User: What is the target, and where does the binder sit on it?

Advisor: The target is a four-helix bundle protein. The site is a helical surface where exposed methionine, leucine and phenylalanine side chains lie among charged and polar ones.

User: Here are the target and the starting design, an 86-residue minibinder.

Target: MKRDNPIKDKSFAFAVRVVRVYKFLISEKKEFVLSKQFLRSGTSVGAMVKEAEHAETKKDFIHKMAIAQKEINESMYWLELLMETDYLTQDEFESLSMDALEIMKLLTSIIKSTKANINH

Starting binder: MSERYKDLEKIIGLLEYAEAQGKDPELVSKLIDFAEESIKSGEISEEEALEEILKLIEENPEKVEGSYRLRRVKLALKLYIKRLRQ

In silico complex, binder last:
């Protein structure tokens, strides 16, 4: 299968990992507050990328991608806090952060590219 | 697009994320210029370029503490260098 939209694939894969981390935190660590914040922000990234597929203007598309960018940044804040409070190990934090950083880079590139193509 | 410098290209993307915030524009511009010149010239390795960027960021700790986007760049640098050394 040809992969023509890596942000879609990577953001969904990240959402799956976020759900699994959430399940781990509630079942193994009994952490119910920060984990819920991480779940919300981490799954919102892919949801907003999906909504952007149906944008009818370049400006609407950029807006939705900027929201996804905000959500991935918030997700990394929760990852940092979970690691600093010993709910995630350093290795778990690094692995999830690699995925989040790739998404940050892709979203930035997409927004820059789309802005460069606006004729008005 | 350079396969030899794929992680450095990712760092440029993250620096552009930091640049859009408008904080510390002199430092961010210097880092982008260095990364782009390193790719264009091909004279140093990817690991050497990443290490030099990390060194420059660490020489400015007050600017890193003041910019969460630069903290993201610093994290990425450490992770990419670690991966390259494996």
């Amino acid at each position: 299968m040809k992969r023509d939209n890596p942000i879609k694939d990577k953001s969904f894969a990240f959402a799956v990992r976020v759900v699994r981390v959430y399940k781990f935190l509630i079942s193994e660590k009994k952490e119910f507050v920060l984990s819920k914040q991480f779940l919300r922000s981490g799954t919102s990234v892919g949801a907003m990328v999906k909504e952007a597929e149906h944008a009818e203007t370049k400006k609407d598309f950029i807006h939705k991608m900027a929201i996804a960018q905000k959500e991935i940044n918030e997700s990394m804040y929760w990852l940092e806090l979970l690691m600093e409070t010993d709910y995630l190990t350093q290795d778990e934090f690094e692995s999830l952060s690699m995925d989040a950083l790739e998404i940050m880079k892709l979203l930035t590139s997409i927004i820059k590219s789309t802005k460069a193509n606006i004729n008005h | 697009m350079s396969e030899r410098y794929k992680d450095l290209e990712k760092i440029i993307g993250l620096l552009e994320y930091a640049e859009a915030q408008g904080k510390d524009p002199e430092l961010v511009s210097k880092l982008i210029d260095f990364a782009e010149e390193s790719i264009k010239s091909g004279e140093i390795s990817e690991e050497e370029a990443l290490e030099e960027i990390l060194k420059l960021i660490e020489e400015n700790p007050e600017k890193v503490e003041g910019s969460y986007r630069l903290r993201r760049v610093k994290l990425a640098l450490k992770l990419y260098i670690k991966r390259l050394r494996q």

Advisor: The binder's helices 1 and 5 face target residues Met98, Leu101 and Met104 and their neighbours. All structures and outcomes here are computed, not measured. Each trial is compared with the parent sequence, the best design up to that point.

User: What does Glu16Asp do to binding?

Advisor: Nothing notable; predicted binding holds steady, and the parent sequence stays. Binder residue 16, in helix 1, packs against the target's Lys112 and forms a salt bridge with it either way, so the shorter acid apparently still reaches.

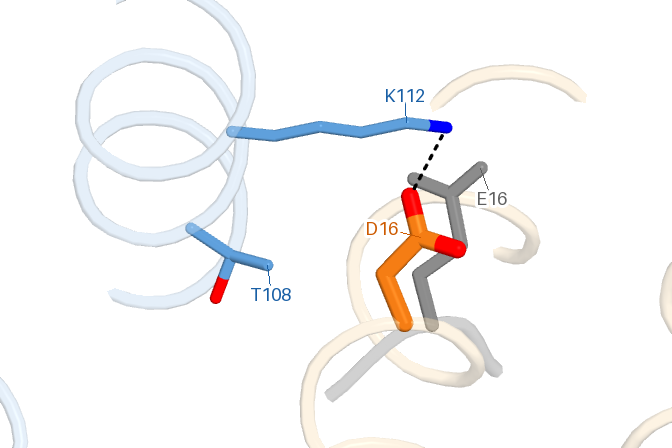
Glu16Asp beside target Thr108 and Lys112, with the old side chain gray, the new one orange and target residues blue. These views use one predicted model apiece and draw its polar contacts as dashes; the discussion ignores those that don't recur across predictions.

User: I'm deciding whether to order Gly13His. Does it bind better or worse than the parent sequence?

Advisor: Worse; predicted binding drops, so it is set aside. Gly13, in helix 1, grazes the target's Lys105 and Thr108. The variant has no reliable placement, perhaps because a histidine ring needs room that this close approach lacks.

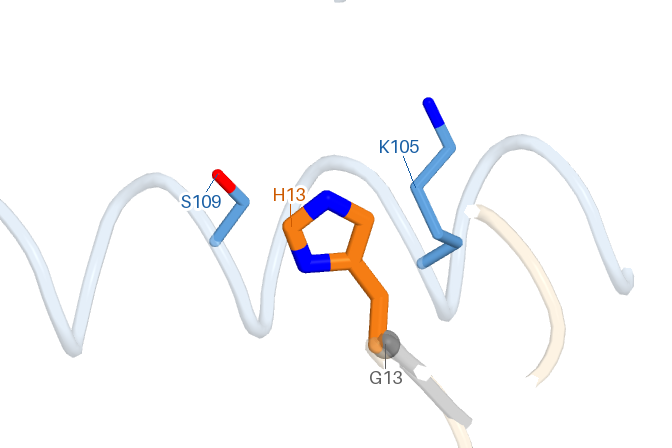
Gly13His laid onto the parent's pose, near target Lys105 and Ser109.

User: Rate Glu16Val: helps, hurts, or neutral?

Advisor: It hurts badly in the prediction, with no dependable complex, and is dropped. Valine cannot form a salt bridge with the target's Lys112. Since aspartate is tolerated, charge seems to matter more than length here.

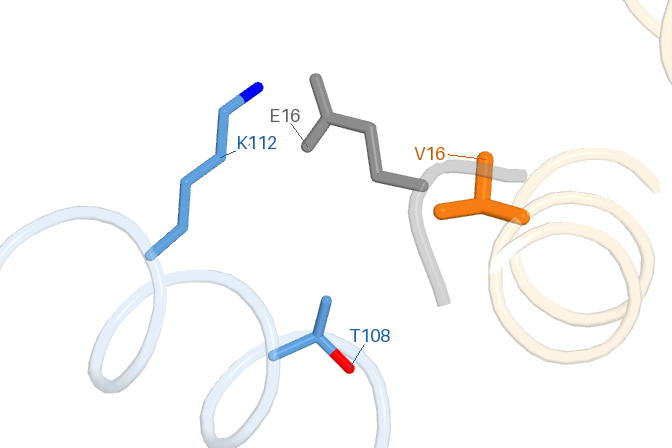
Glu16Val near target Thr108 and Lys112.

User: What does Tyr17Gln/Leu79Tyr/Tyr80Lys/Arg83Lys do?

Advisor: It sharply weakens predicted binding and is discarded. In the parent sequence, Tyr17 of helix 1 rests on the target's Gln69, Met104 and Thr108. Residues 79, 80 and 83 of helix 5 all touch target Met98, and Leu79 also meets Glu94. The variant finds no clear docking position, and no single mutation can be blamed.

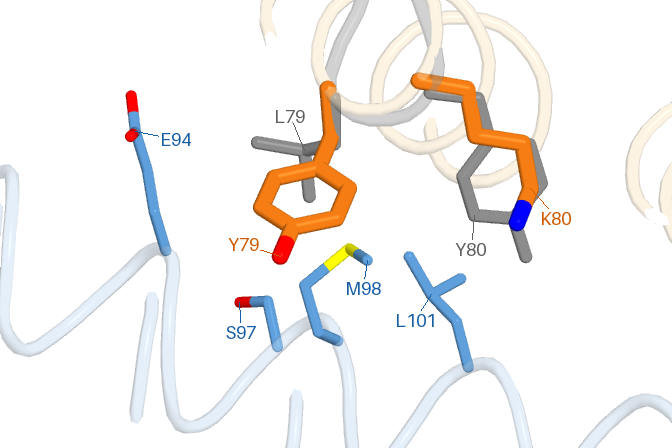
Leu79Tyr/Tyr80Lys laid onto the parent's pose, with target Glu94, Ser97, Met98 and Leu101.

User: Would Arg83Leu bind better or worse?

Advisor: Much worse, as modelled, so Arg83 stays. The arginine lies against the target's Met98, and the leucine variant cannot be placed with confidence. Leucine ordinarily suits methionine, so that contact doesn't explain the result.

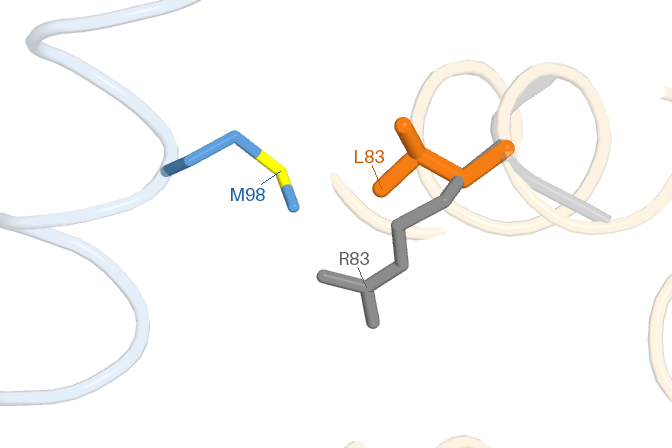
Arg83Leu laid onto the parent's pose, beside target Met98.

User: How does Tyr17Glu rate?

Advisor: It hurts greatly in the prediction and is rejected. No trustworthy arrangement emerges. Tyrosine's ring covers the target's Gln69, Met104 and Thr108, and a smaller, charged side chain probably makes a poor cover for that uncharged patch.

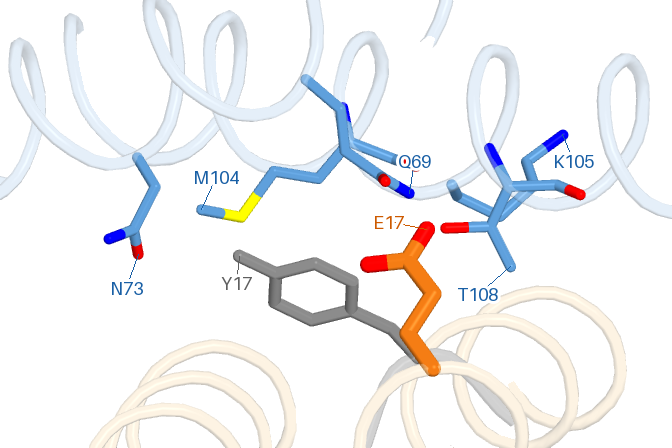
Tyr17Glu laid onto the parent's pose, with target Gln69, Asn73, Met104, Lys105 and Thr108.

User: What does Leu75Gln do to binding?

Advisor: It weakens predicted binding severely, so the leucine remains. Leu75, in helix 5, nestles against the target's Phe93 and Leu101. The variant has no convincing fit, plausibly because a polar amide is costly to bury against those greasy side chains.

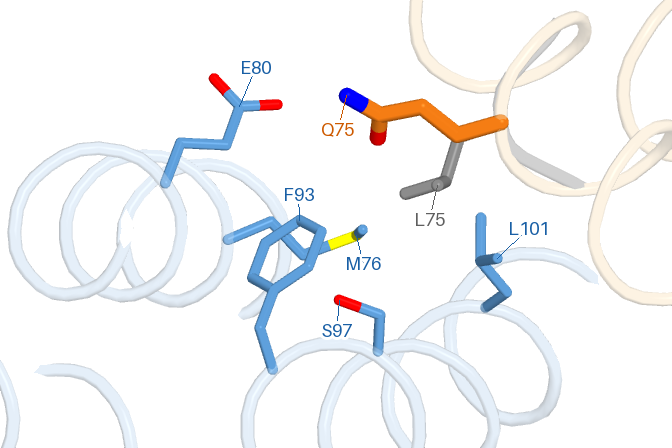
Leu75Gln laid onto the parent's pose, with target Met76, Glu80, Phe93, Ser97 and Leu101.

User: I'm considering Tyr80Val. Better or worse?

Advisor: Far better; predicted binding improves greatly, and this becomes the parent sequence. Valine touches the target's Met98 just as tyrosine does, but helix 1's contacts shift. Binder Lys10 leaves target Lys105 to lie against Met98, Leu101 and Glu102, while binder Leu14 loses Leu101 and Lys105. Removing the bulky ring may let the binder settle more snugly.

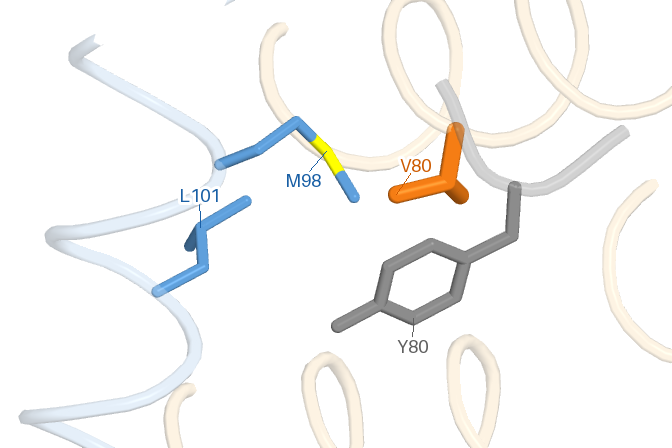
Tyr80Val beside target Met98 and Leu101.

User: Rate Lys10Ile: helps, hurts, or neutral?

Advisor: It hurts heavily in the model and is not kept. Lysine lays its chain along the target's Met98, Leu101 and Glu102 and pairs its charge with Glu102. Isoleucine touches only Leu101 and Lys105, and the backbone hydrogen bond from binder Gly13 to target Thr108 also disappears. The position seems to need both reach and positive charge.

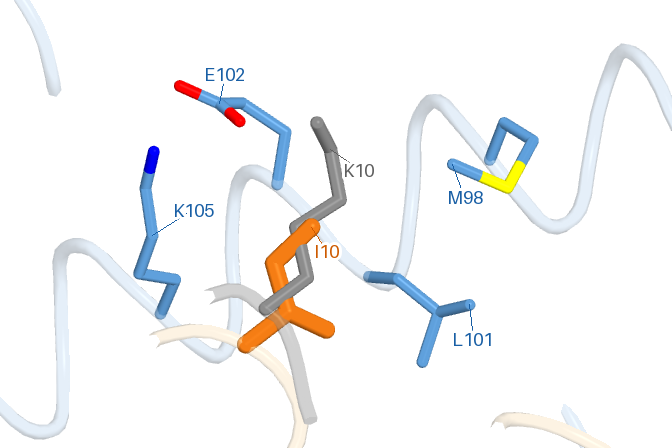
Lys10Ile with target Met98, Leu101, Glu102 and Lys105.

User: What does Lys82Tyr do?

Advisor: It weakens predicted binding, so Lys82 stays in helix 5. Tyrosine still leans on the target's Glu94 but loses the salt bridge, a likely cost. Elsewhere, binder Tyr17 picks up target Lys70, while binder Arg72 loses its hydrogen bond to target Asn73.

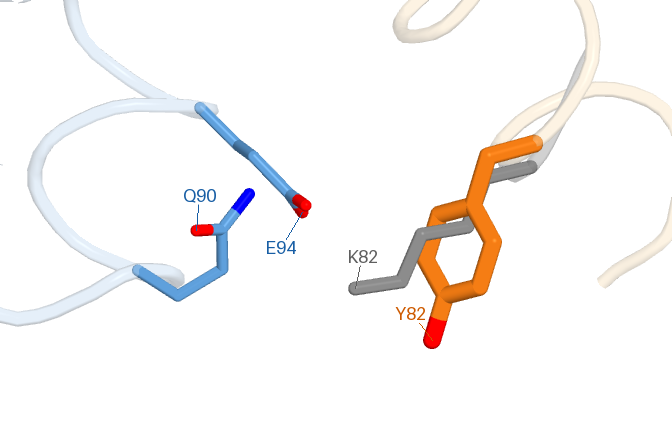
Lys82Tyr near target Gln90 and Glu94.

User: Would Arg72Ile be better or worse to order?

Advisor: Much worse by prediction, and it is set aside. Arg72, in helix 5, hydrogen-bonds to the target's Asn73, touches Met76 and forms a salt bridge with Glu80. Isoleucine keeps only the Met76 contact, suggesting that this spot needs a side chain capable of polar bonding.

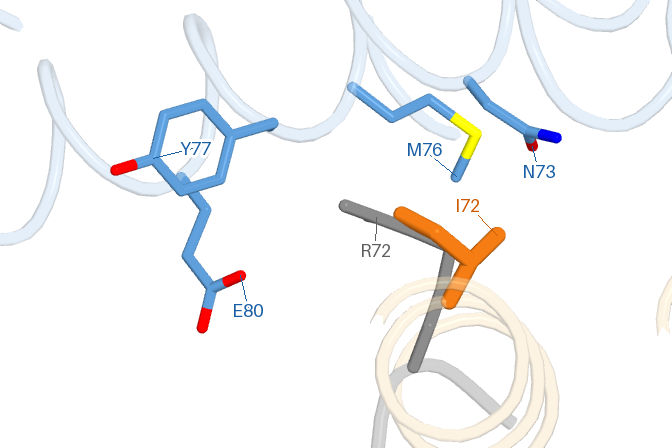
Arg72Ile with target Asn73, Met76, Tyr77 and Glu80.

User: How would you rate Val80Gly?

Advisor: It hurts severely in the prediction, so valine stays. Glycine leaves no side chain to meet the target's Met98 and can loosen a helix; the complex is left uncertain. Alongside the tyrosine result, this suggests a compact hydrophobic group fits best.

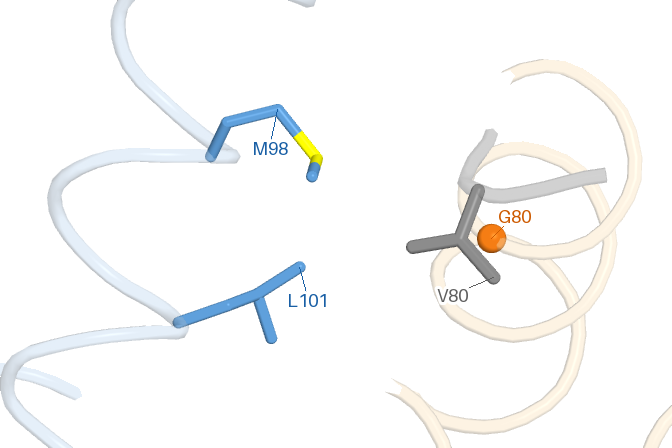
Val80Gly beside target Met98 and Leu101.

User: What does Lys10Arg/Glu19Arg/Arg72Gln/Leu79Ile do to binding?

Advisor: It strengthens predicted binding, and all four mutations enter the parent sequence. Arg10 keeps the salt bridge to target Glu102 and the packing on Met98 and Leu101, and also reaches Lys105 despite their like charges. Gln72 retains the hydrogen bond to target Asn73 but gives up Met76 and Glu80. Ile79 trades target Ser97 for Phe93, keeping Glu94 and Met98. Binder residue 19, in helix 1, has no lasting contact either way. The gain cannot be assigned to any one change.

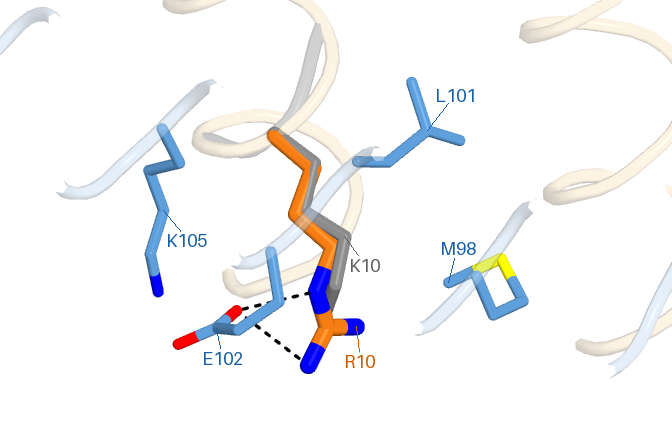
Lys10Arg with target Met98, Leu101, Glu102 and Lys105.

User: Is Leu14Ala/Asp24His/Ile53Leu/Arg69Glu better or worse?

Advisor: Neither; predicted binding is about the same, and the parent sequence stands. Shrinking Leu14 leaves only a glancing touch on target Met104, and Glu69, in helix 5, loses arginine's faint contact with target Asn73. Binder residues 24, in a loop, and 53, in helix 3, make no steady contact. Binder Gln72 loses its hydrogen bond to Asn73, Tyr68 gains one to that residue's backbone, and Tyr17 meets target Lys70. Opposing effects could be cancelling.

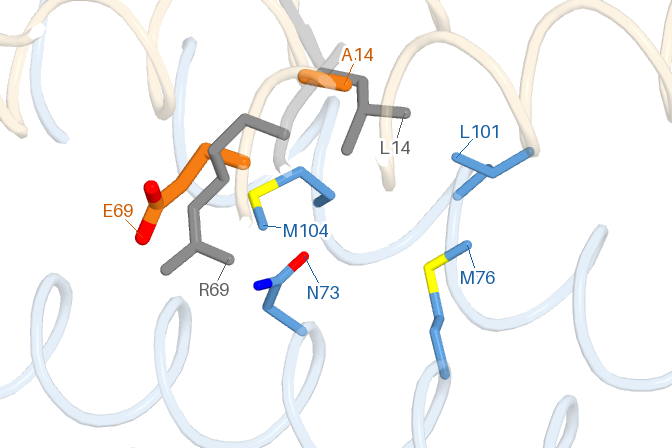
Leu14Ala/Arg69Glu with target Asn73, Met76, Leu101 and Met104.

User: Rate Leu75Ile: helps, hurts, or neutral?

Advisor: Neutral in the prediction, so leucine stays. Both side chains sit against the target's Glu80 and Phe93. Unlike glutamine, isoleucine preserves the hydrophobic character, which seems more important than exact branching.

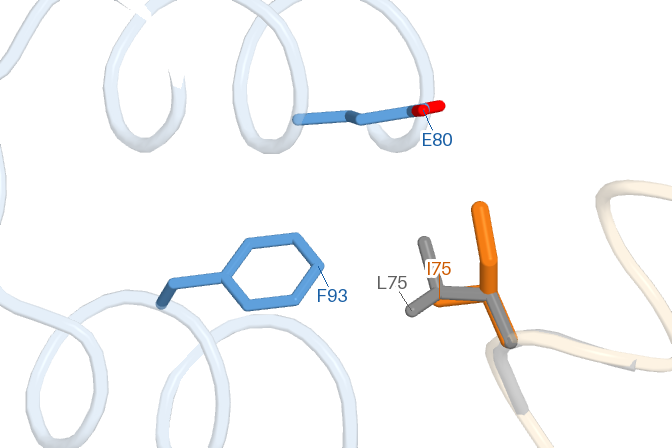
Leu75Ile beside target Glu80 and Phe93.

User: What does Glu9Asp/Glu36Met/Leu75Tyr/Ile79Met do?

Advisor: It greatly weakens predicted binding and is discarded. Met36, in helix 2, loses the salt bridge to target Lys112, and Asp9, in helix 1, loses a light touch on Lys105. Tyr75 keeps target Phe93 but moves from Glu80 to Glu94, while Met79 loses Phe93. Target Leu101 meets binder Leu14 in place of Ala76. Lost charge pairing and crowding are both plausible, but neither is isolated.

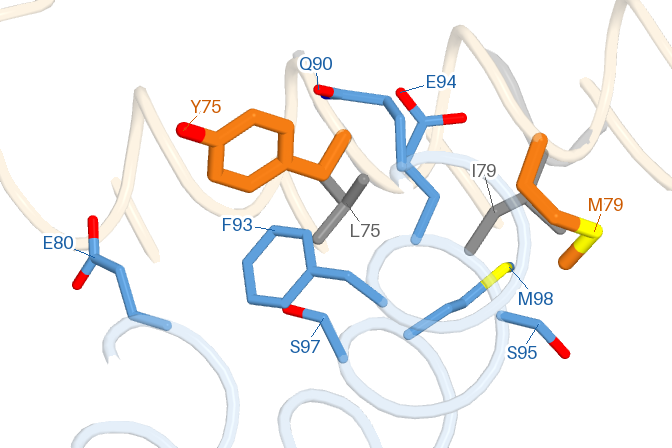
Leu75Tyr/Ile79Met with the old binder laid onto the new pose, near target Glu80, Phe93, Glu94 and Met98.

User: Does Arg69Glu alone bind better or worse?

Advisor: Better; predicted binding improves, making this the parent sequence. Arginine only brushes the target's Asn73, and glutamate makes no steady contact, so the contacts don't explain the gain. The earlier neutral combination containing this mutation may have masked its benefit.

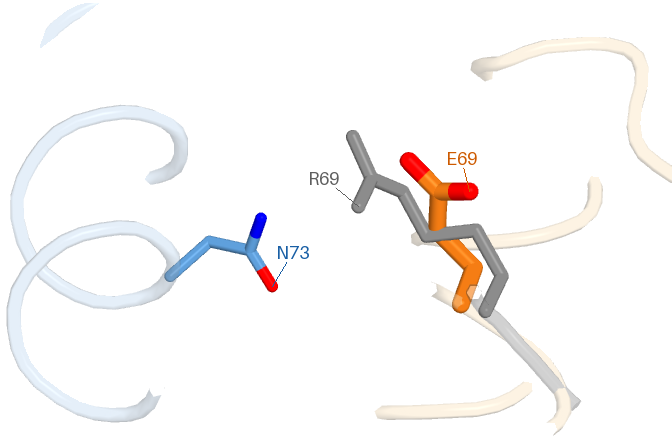
Arg69Glu near target Asn73.

User: How does Tyr68Gln rate?

Advisor: Neutral, as computed, so it is not carried forward. Tyr68, in helix 5, rests on the target's Tyr77 and hydrogen-bonds to its backbone. Glutamine keeps the packing without the bond, which suggests that bond adds little.

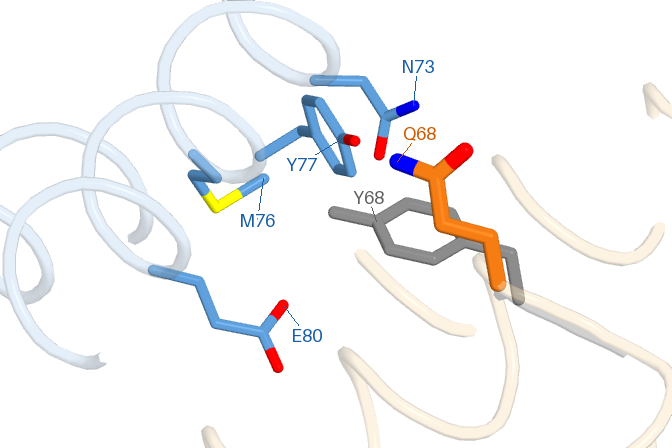
Tyr68Gln with target Asn73, Met76, Tyr77 and Glu80.

User: What does Gly13Leu/Glu36Asp/Ala76Leu/Arg83Tyr do to binding?

Advisor: It weakens predicted binding drastically and is rejected, with no credible docked structure. In the parent sequence, Gly13's backbone bonds to target Thr108, Glu36 pairs with Lys112, Ala76 of helix 5 touches Leu101, and Arg83 touches Met98. Enlarging the small residues may cause crowding, though the causes cannot be separated.

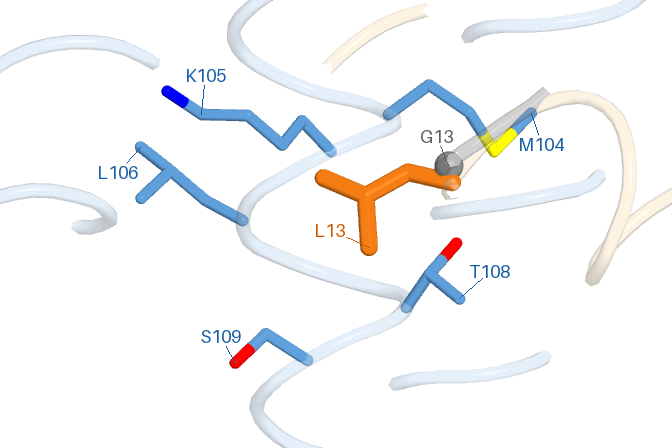
Gly13Leu laid onto the parent's pose, with target Met104, Lys105, Thr108 and Ser109.

User: Which design comes out best overall?

Advisor: The one carrying Lys10Arg/Glu19Arg/Arg69Glu/Arg72Gln/Leu79Ile/Tyr80Val. It is predicted to bind far better than the start, with a confidently modelled interface.

Final binder: MSERYKDLERIIGLLEYARAQGKDPELVSKLIDFAEESIKSGEISEEEALEEILKLIEENPEKVEGSYELRQVKLALKIVIKRLRQ

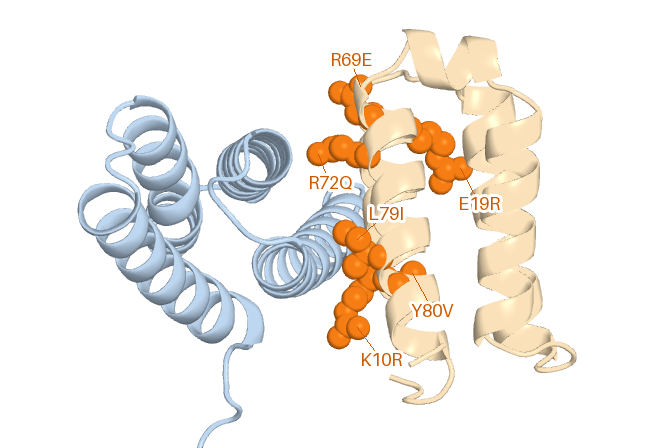
The whole final complex, with the target pale blue, the binder pale orange and side chains that differ from the start as orange spheres.

User: What does this target want from a binder?

Advisor: The predictions favor compact hydrophobic side chains on helix 5: leucine or isoleucine at 75 against target Phe93, and valine at 80 against Met98, alongside Ala76 and Ile79. On helix 1 they favor Tyr17 over target Met104 and glycine at 13 beside Thr108.

Around that core, they favor complementary polar groups: a long, positive residue at binder position 10 for target Glu102, an acid at 16 for Lys112, lysine at 82 for Glu94, and a hydrogen-bonding side chain at 72 for Asn73. Binder Arg83 and Glu69 are also preferred, for unclear reasons, while position 68 tolerates glutamine.

They argue against bulk at binder position 13, an aromatic ring or glycine at 80, an acid at 17, a polar amide at 75, and hydrophobic replacements at 10, 16, 72, 82 or 83.